Client: These are the two sequences, each numbered sequentially from its own first residue. The target is a peroxiredoxin from Saccharibacter sp. 17.LH.SD, possibly only one domain of it.
Target: MMASSPLFLTLADASWQRAHYGFVLATSALSLGRPTLLFAGGYSVHVFSHTMQGLEGALATEELLRKNVPSLHDLREAFFALDGRAIACETGMKMAGLTPQELVEGVRSGGMIRFLTEVEDHPILAL
The starting binder is a nanobody.
Starting binder: QVQLVESGGGSVQAGGSLRLSCAASGRTFSKYSMAWFRQAPGKERENVAVILPSVDITYYAESVKGRFTISRDNAKNTVYLQMNSLKPEDTAVYYCAAPGPGRRSVRTEGGLDYWGQGTQVTVSS
Where does the binder sit?

Consultant: On a surface built mainly from two helical stretches of the target. One runs from Asp74 to Leu82 and offers acidic, basic and greasy side chains, with Asp83 just beyond it. The other includes Thr27 and Leu30 to Leu32, followed by Gly33. Pro70 and the loop from Val104 to Gly106 complete the site. No assay stands behind any of this: the structures and the effects on binding are all model predictions.

Client: What does the starting binder do there?

Consultant: In CDR2, Leu52 packs against the target's Ala78 and Leu82, and Tyr59 against Ser31 and Leu82. Lys65, in the framework, hydrogen-bonds to the backbone of Leu32. In CDR3, Arg103 pairs with Glu77 but also lies near the like-charged Arg76, while packing on Phe80 and Val104. Ser105 hydrogen-bonds to Asp83, Val106 shares a backbone hydrogen bond with Ala81, and Arg107 packs on Leu82.

Client: Start with CDR2. What does the replacement of serine 54 to asparagine do?

Consultant: This candidate outperforms the starting design in silico and becomes the parent. Ser54 makes only marginal contact with the target's Asp74, whereas Asn54 packs against it. A likely reason is size: asparagine is longer than serine, yet still polar and uncharged beside an acidic residue.

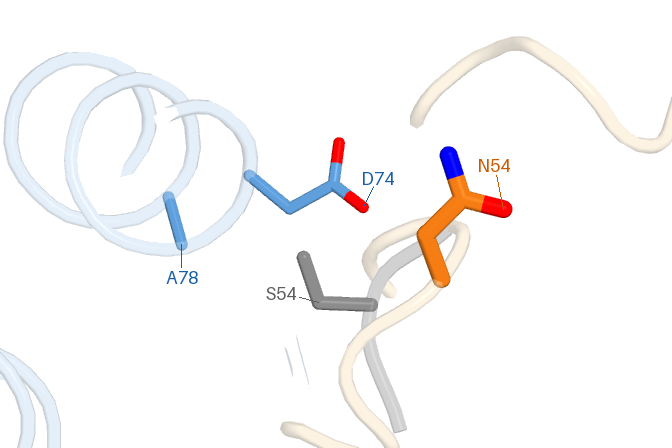
Serine 54 to asparagine, with the old side chain in gray, the new one in orange and the target's Asp74 and Ala78 in blue. These views use one predicted model apiece and draw its polar contacts as dashes; the text follows the consensus of the predictions, so the two can differ.

Client: Next, a candidate with two replacements: isoleucine 57 to leucine in CDR2 and threonine 108 to tyrosine in CDR3.

Consultant: The pair outperforms the parent in silico, so both are carried forward. Ile57 is only loosely in contact with the target, while Leu57 packs on Thr27 and Ser31. Thr108 hardly meets Asp83; Tyr108 packs on it and hydrogen-bonds to it. Ser105 loses its own hydrogen bond to Asp83 in the process. Tyrosine's larger, still polar side chain plausibly helps at 108, but the two changes come together and their shares can't be separated.

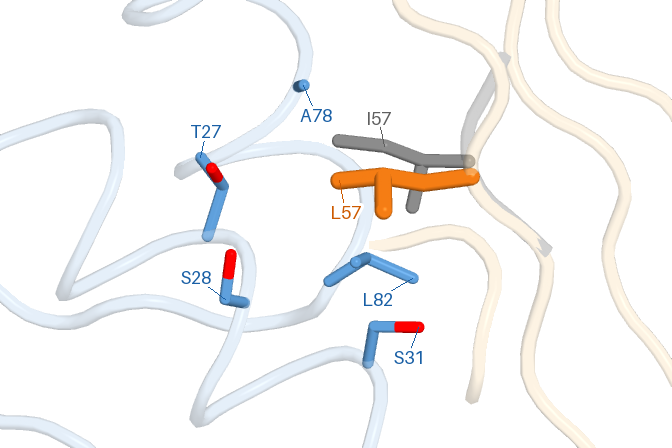
Isoleucine 57 to leucine, shown with the target's Thr27, Ser31, Ala78 and Leu82.

Client: Asp83 is acidic. What happens with serine 105 to lysine, in CDR3?

Consultant: It underperforms the parent in silico, and the parent stays. Lys105 does form a salt bridge with Asp83, where Ser105 merely packs. Arg107 also gains a salt bridge with Asp83 and a hydrogen bond to the backbone of Leu82. Against that, Val50 no longer packs on Leu82, and Val106 loses its backbone hydrogen bond with Ala81. The inference is that a new charge pair doesn't make up for the disturbed contacts around it.

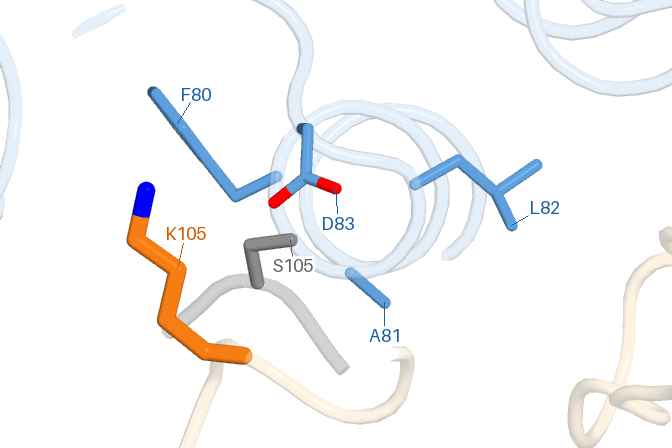
Serine 105 to lysine, shown near the target's Asp83, Leu82 and Ala81.

Client: And in CDR1, serine 33 to histidine?

Consultant: In silico it performs about level with the parent, so it isn't adopted. Ser33 only brushes the target's Ala81. His33 comes near Glu77 and Ala78 as well, but without a firm contact to any of them, and Val50 loses its packing on Leu82. The larger side chain finds more neighbours without gaining a clear hold, which fits a neutral result.

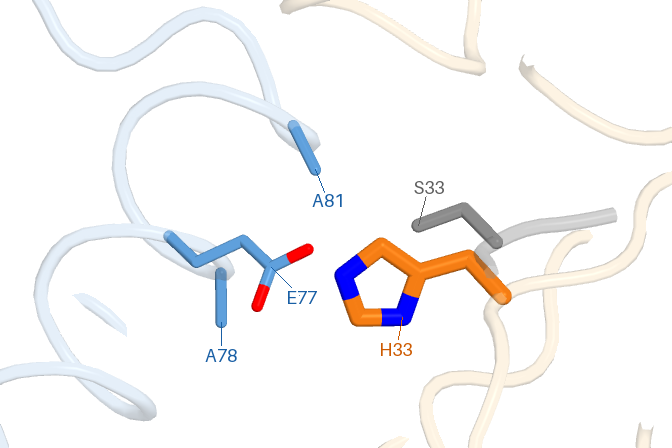
Serine 33 to histidine, shown near the target's Glu77, Ala78 and Ala81.

Client: Back to CDR2: valine 55 to phenylalanine?

Consultant: This one underperforms the parent in silico by a wide margin and is dropped. The listed contacts don't explain it. Val55 packs on the target's Pro70, Asp74, Leu75 and Ala78, and Phe55 packs on the same four; Leu57 even adds packing on Leu82. One possibility is that the bulkier aromatic ring fits this spot poorly, but the contacts don't show that directly.

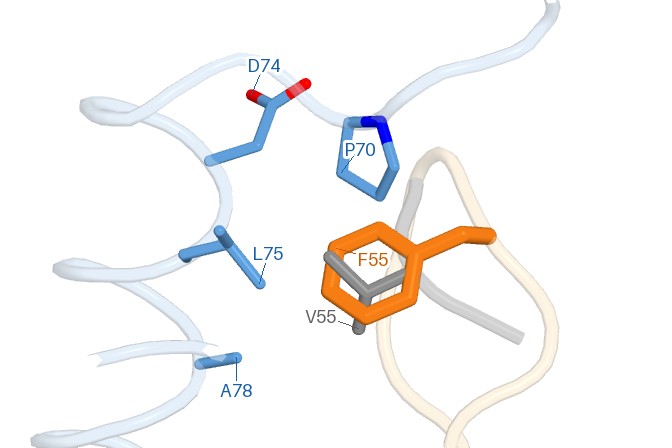
Valine 55 to phenylalanine, shown with the target's Pro70, Asp74, Leu75 and Ala78.

Client: Now three together on the same parent: serine 33 to histidine, leucine 52 to isoleucine, and arginine 103 to histidine.

Consultant: The trio outperforms the parent in silico and becomes the new parent. His33 now packs on Glu77 and Ala81. Ile52 keeps Leu52's contacts with Ala78 and Leu82. Arg103 has a salt bridge with Glu77 but sits close to Arg76; His103 gives up that salt bridge and packs on Arg76, Phe80 and Val104. Ser105 regains its hydrogen bond to Asp83, while Val50 loses its packing on Leu82. Relief of the like-charge contact with Arg76 may contribute. Histidine 33 alone is neutral on the earlier parent, but nothing here isolates the other two.

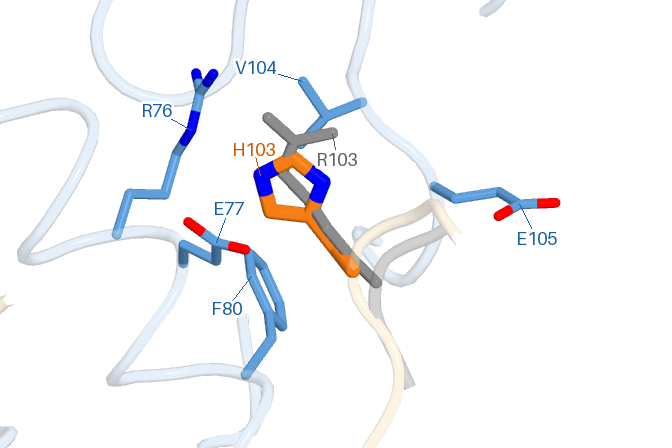
Arginine 103 to histidine, shown with the target's Arg76, Glu77, Phe80 and Val104.

Client: Another three: leucine 57 to tryptophan, serine 105 to glycine, and tyrosine 108 to valine.

Consultant: Together they underperform the parent in silico, and by a lot, so none is kept. In the parent, Leu57 packs on Thr27 and Ser31, while Ser105 and Tyr108 each pack on and hydrogen-bond to Asp83. For the new version, the model doesn't settle on a reliable placement, so its contacts can't be read. Glycine and valine both lack a side chain able to hydrogen-bond to Asp83, which may matter, but the blame can't be divided among the three.

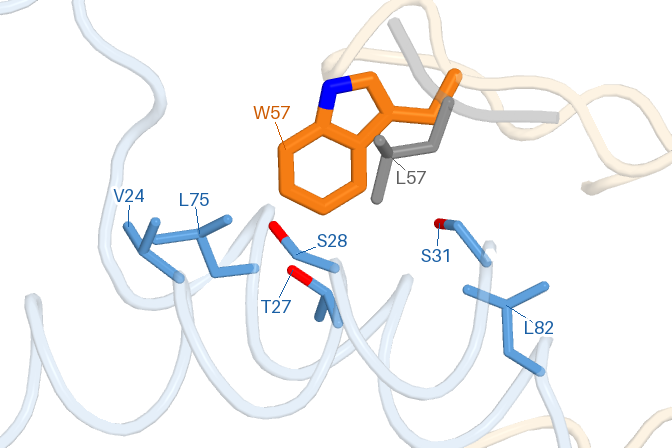
Leucine 57 to tryptophan, shown near the target's Thr27, Ser31 and Leu82.

Client: What about tyrosine 59 to leucine, at the end of CDR2?

Consultant: It falls far short of the parent in silico, underperforming on its own account, and the tyrosine stays. Tyr59 packs on the target's Gly33; Leu59 shifts to Ser31 instead. The neighbouring Thr58 also loses the hydrogen bond its backbone makes to Ser31. Leucine is greasy but lacks tyrosine's aromatic ring and polar end, so it seems a poor substitute here.

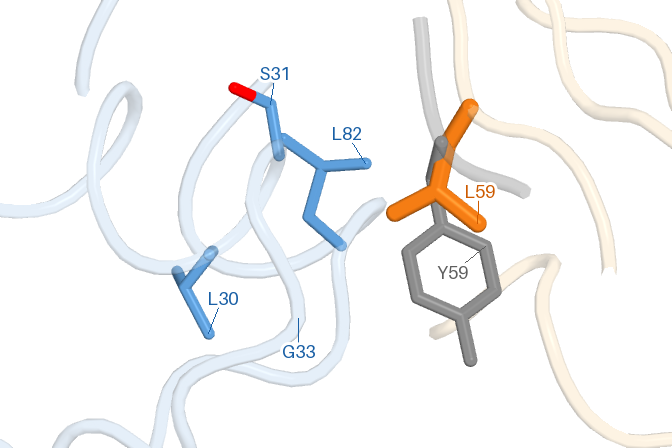
Tyrosine 59 to leucine, shown with the target's Ser31, Gly33 and Leu82.

Client: Proline 53 to alanine, also in CDR2?

Consultant: That candidate outperforms the parent in silico and replaces it. Neither Pro53 nor Ala53 holds a steady contact with the target, so the interface offers no explanation. An effect on the loop's own shape is possible, since proline is unusually rigid, but that is a guess.

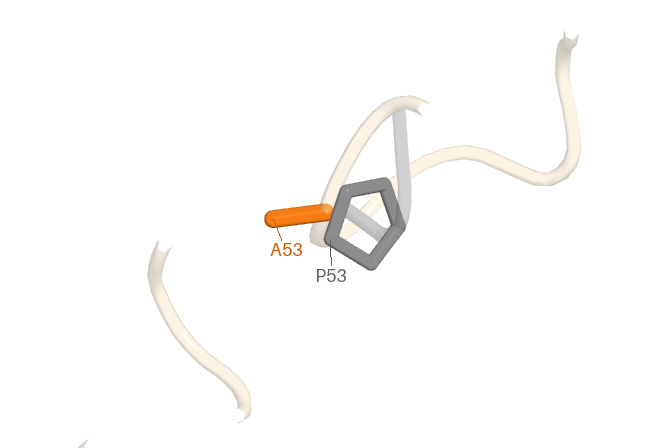
Proline 53 to alanine, with no target residue close enough to be drawn.

Client: With alanine 53 in the parent, try histidine 33 to tryptophan, isoleucine 52 to tryptophan, and serine 105 to asparagine.

Consultant: The combination underperforms badly in silico, and the parent is unchanged. There, His33 hydrogen-bonds to Glu77 and packs on it and Ala81, Ile52 packs on Ala78 and Leu82, and Ser105 packs on Asp83. With the replacements, no trustworthy arrangement emerges to compare. Two large tryptophans may be too bulky for positions already in close contact, though the result can't be pinned on either one, or on Asn105.

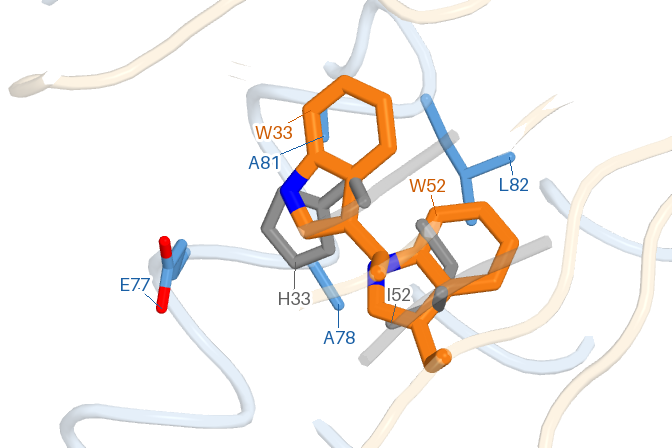
Histidine 33 to tryptophan and isoleucine 52 to tryptophan, shown near the target's Glu77, Ala78, Ala81 and Leu82.

Client: And aspartate 56 to proline, in CDR2?

Consultant: It neither outperforms nor underperforms the parent to any meaningful degree in silico, so aspartate is retained. Asp56 has no lasting contact with the target, and neither does Pro56. With nothing gained or lost at the interface, a flat result is unsurprising.

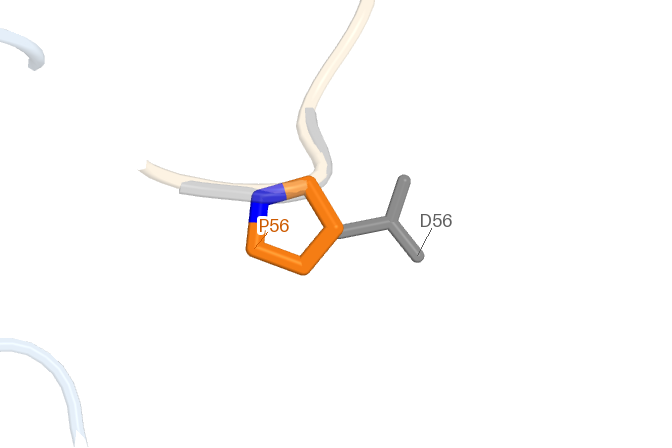
Aspartate 56 to proline, with no target residue close enough to be drawn.

Client: Three more at once: histidine 33 to arginine, valine 55 to phenylalanine, and tyrosine 59 to glutamine.

Consultant: This candidate underperforms the parent heavily in silico and is set aside. The parent has His33 on Glu77 and Ala81, Val55 on Pro70, Asp74 and Leu75, and Tyr59 on Gly33. The predicted position of the altered binder is too uncertain to say what replaces those contacts. Phenylalanine 55 is also strongly unfavorable alone on an earlier parent, so it may well contribute; the parts played by Arg33 and Gln59 remain unknown.

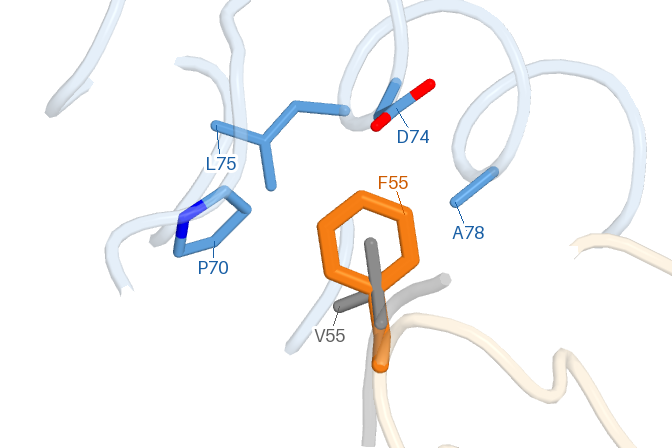
Valine 55 to phenylalanine on the later parent, shown with the target's Pro70, Asp74, Leu75 and Ala78.

Client: Take position 52 by itself, then: isoleucine 52 to tyrosine?

Consultant: Alone, it still underperforms the parent by a large margin in silico, and isoleucine remains. Ile52 packs on the target's Ala78 and Leu82, both nonpolar. For Tyr52 the model again gives no dependable pose. A plausible reading is that this greasy spot suits a mid-sized aliphatic side chain better than a larger one with a polar end.

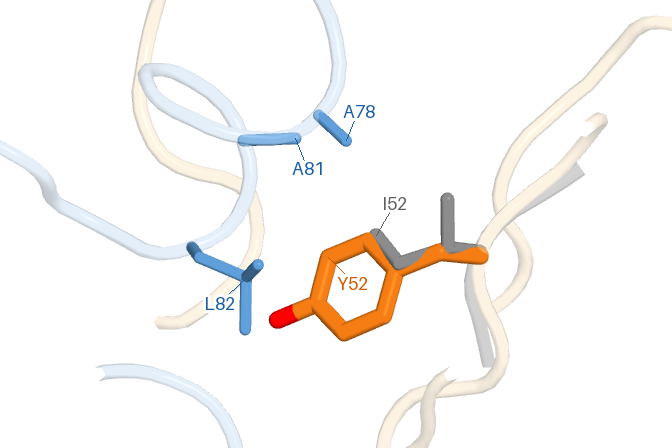
Isoleucine 52 to tyrosine, shown near the target's Ala78, Ala81 and Leu82.

Client: In CDR3, arginine 104 to valine, serine 105 to isoleucine, and tyrosine 108 to histidine?

Consultant: As a set they underperform the parent in silico, so CDR3 stays as it was. Some contacts improve: Arg104 has only weak contact with the target, while Val104 packs on Phe80 and shares a backbone hydrogen bond with Ala81. Ile105 still packs on Asp83, as Ser105 does. But His108 keeps only the packing on Asp83, without Tyr108's hydrogen bond, and His103 loses its packing on Phe80. Those losses may outweigh the gains, though the three effects can't be told apart.

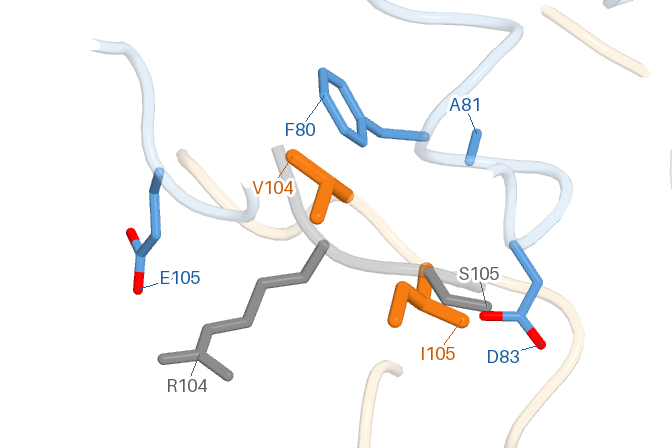
Arginine 104 to valine and serine 105 to isoleucine, shown with the target's Phe80, Ala81 and Asp83.

Client: And proline 99 to alanine, at the start of CDR3?

Consultant: It outperforms the parent in silico and is adopted. Neither residue at 99 steadily touches the target, but contacts change elsewhere: Leu57 packs on Leu82, Pro101 packs on Glu77, and the backbone of Gly102 hydrogen-bonds to Glu77. Losing a rigid proline may let the loop settle differently, which would be an indirect effect.

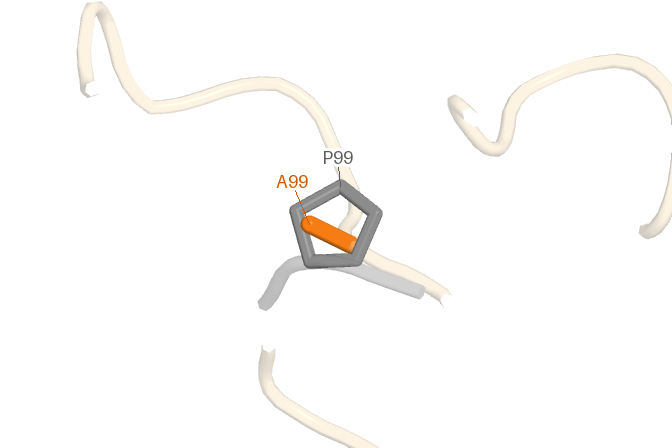
Proline 99 to alanine, with no target residue close enough to be drawn.

Client: Which design is the overall best, then?

Consultant: The one with alanine 99. It carries eight replacements and outperforms the starting binder by a large margin in silico, with a confidently predicted interface.
Final binder: QVQLVESGGGSVQAGGSLRLSCAASGRTFSKYHMAWFRQAPGKERENVAVIIANVDLTYYAESVKGRFTISRDNAKNTVYLQMNSLKPEDTAVYYCAAAGPGHRSVRYEGGLDYWGQGTQVTVSS

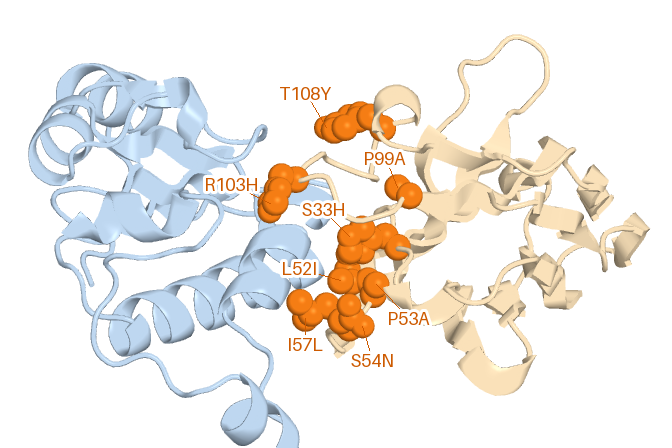
The whole final complex, with the target in pale blue, the binder in pale orange and the side chains that differ from the start as orange spheres.

Client: What does this target want from a binder?

Consultant: The predictions favor a compact aliphatic residue at 52, against Ala78 and Leu82: leucine and isoleucine both serve, while tyrosine is strongly disfavored. They favor valine over phenylalanine at 55, beside Pro70 and Asp74, and tyrosine over leucine at 59, near Gly33. Asparagine at 54 suits Asp74. Leucine works at 57, near Thr27 and Leu82, though it arrives together with tyrosine 108.

Around the acidic Asp83, they favor serine at 105 and tyrosine at 108, with Arg107 adding a salt bridge. More charge isn't automatically better, as lysine 105 shows. Histidine at 103 meets Arg76, Glu77 and Phe80 without arginine's like-charge problem, and histidine at 33 can reach Glu77, but their individual value is unproven. Lys65 and the backbones of Thr58, Gly102 and Val106 also hold the site, so changes that disturb them carry a risk.

Large aromatics at 52 and 55 are best avoided; tryptophan at 33 or 57 is suspect, but has only been tried within losing combinations. Finally, residues that never touch the target still deserve attention: alanine is favored over proline at 53 and 99, while 56 appears tolerant.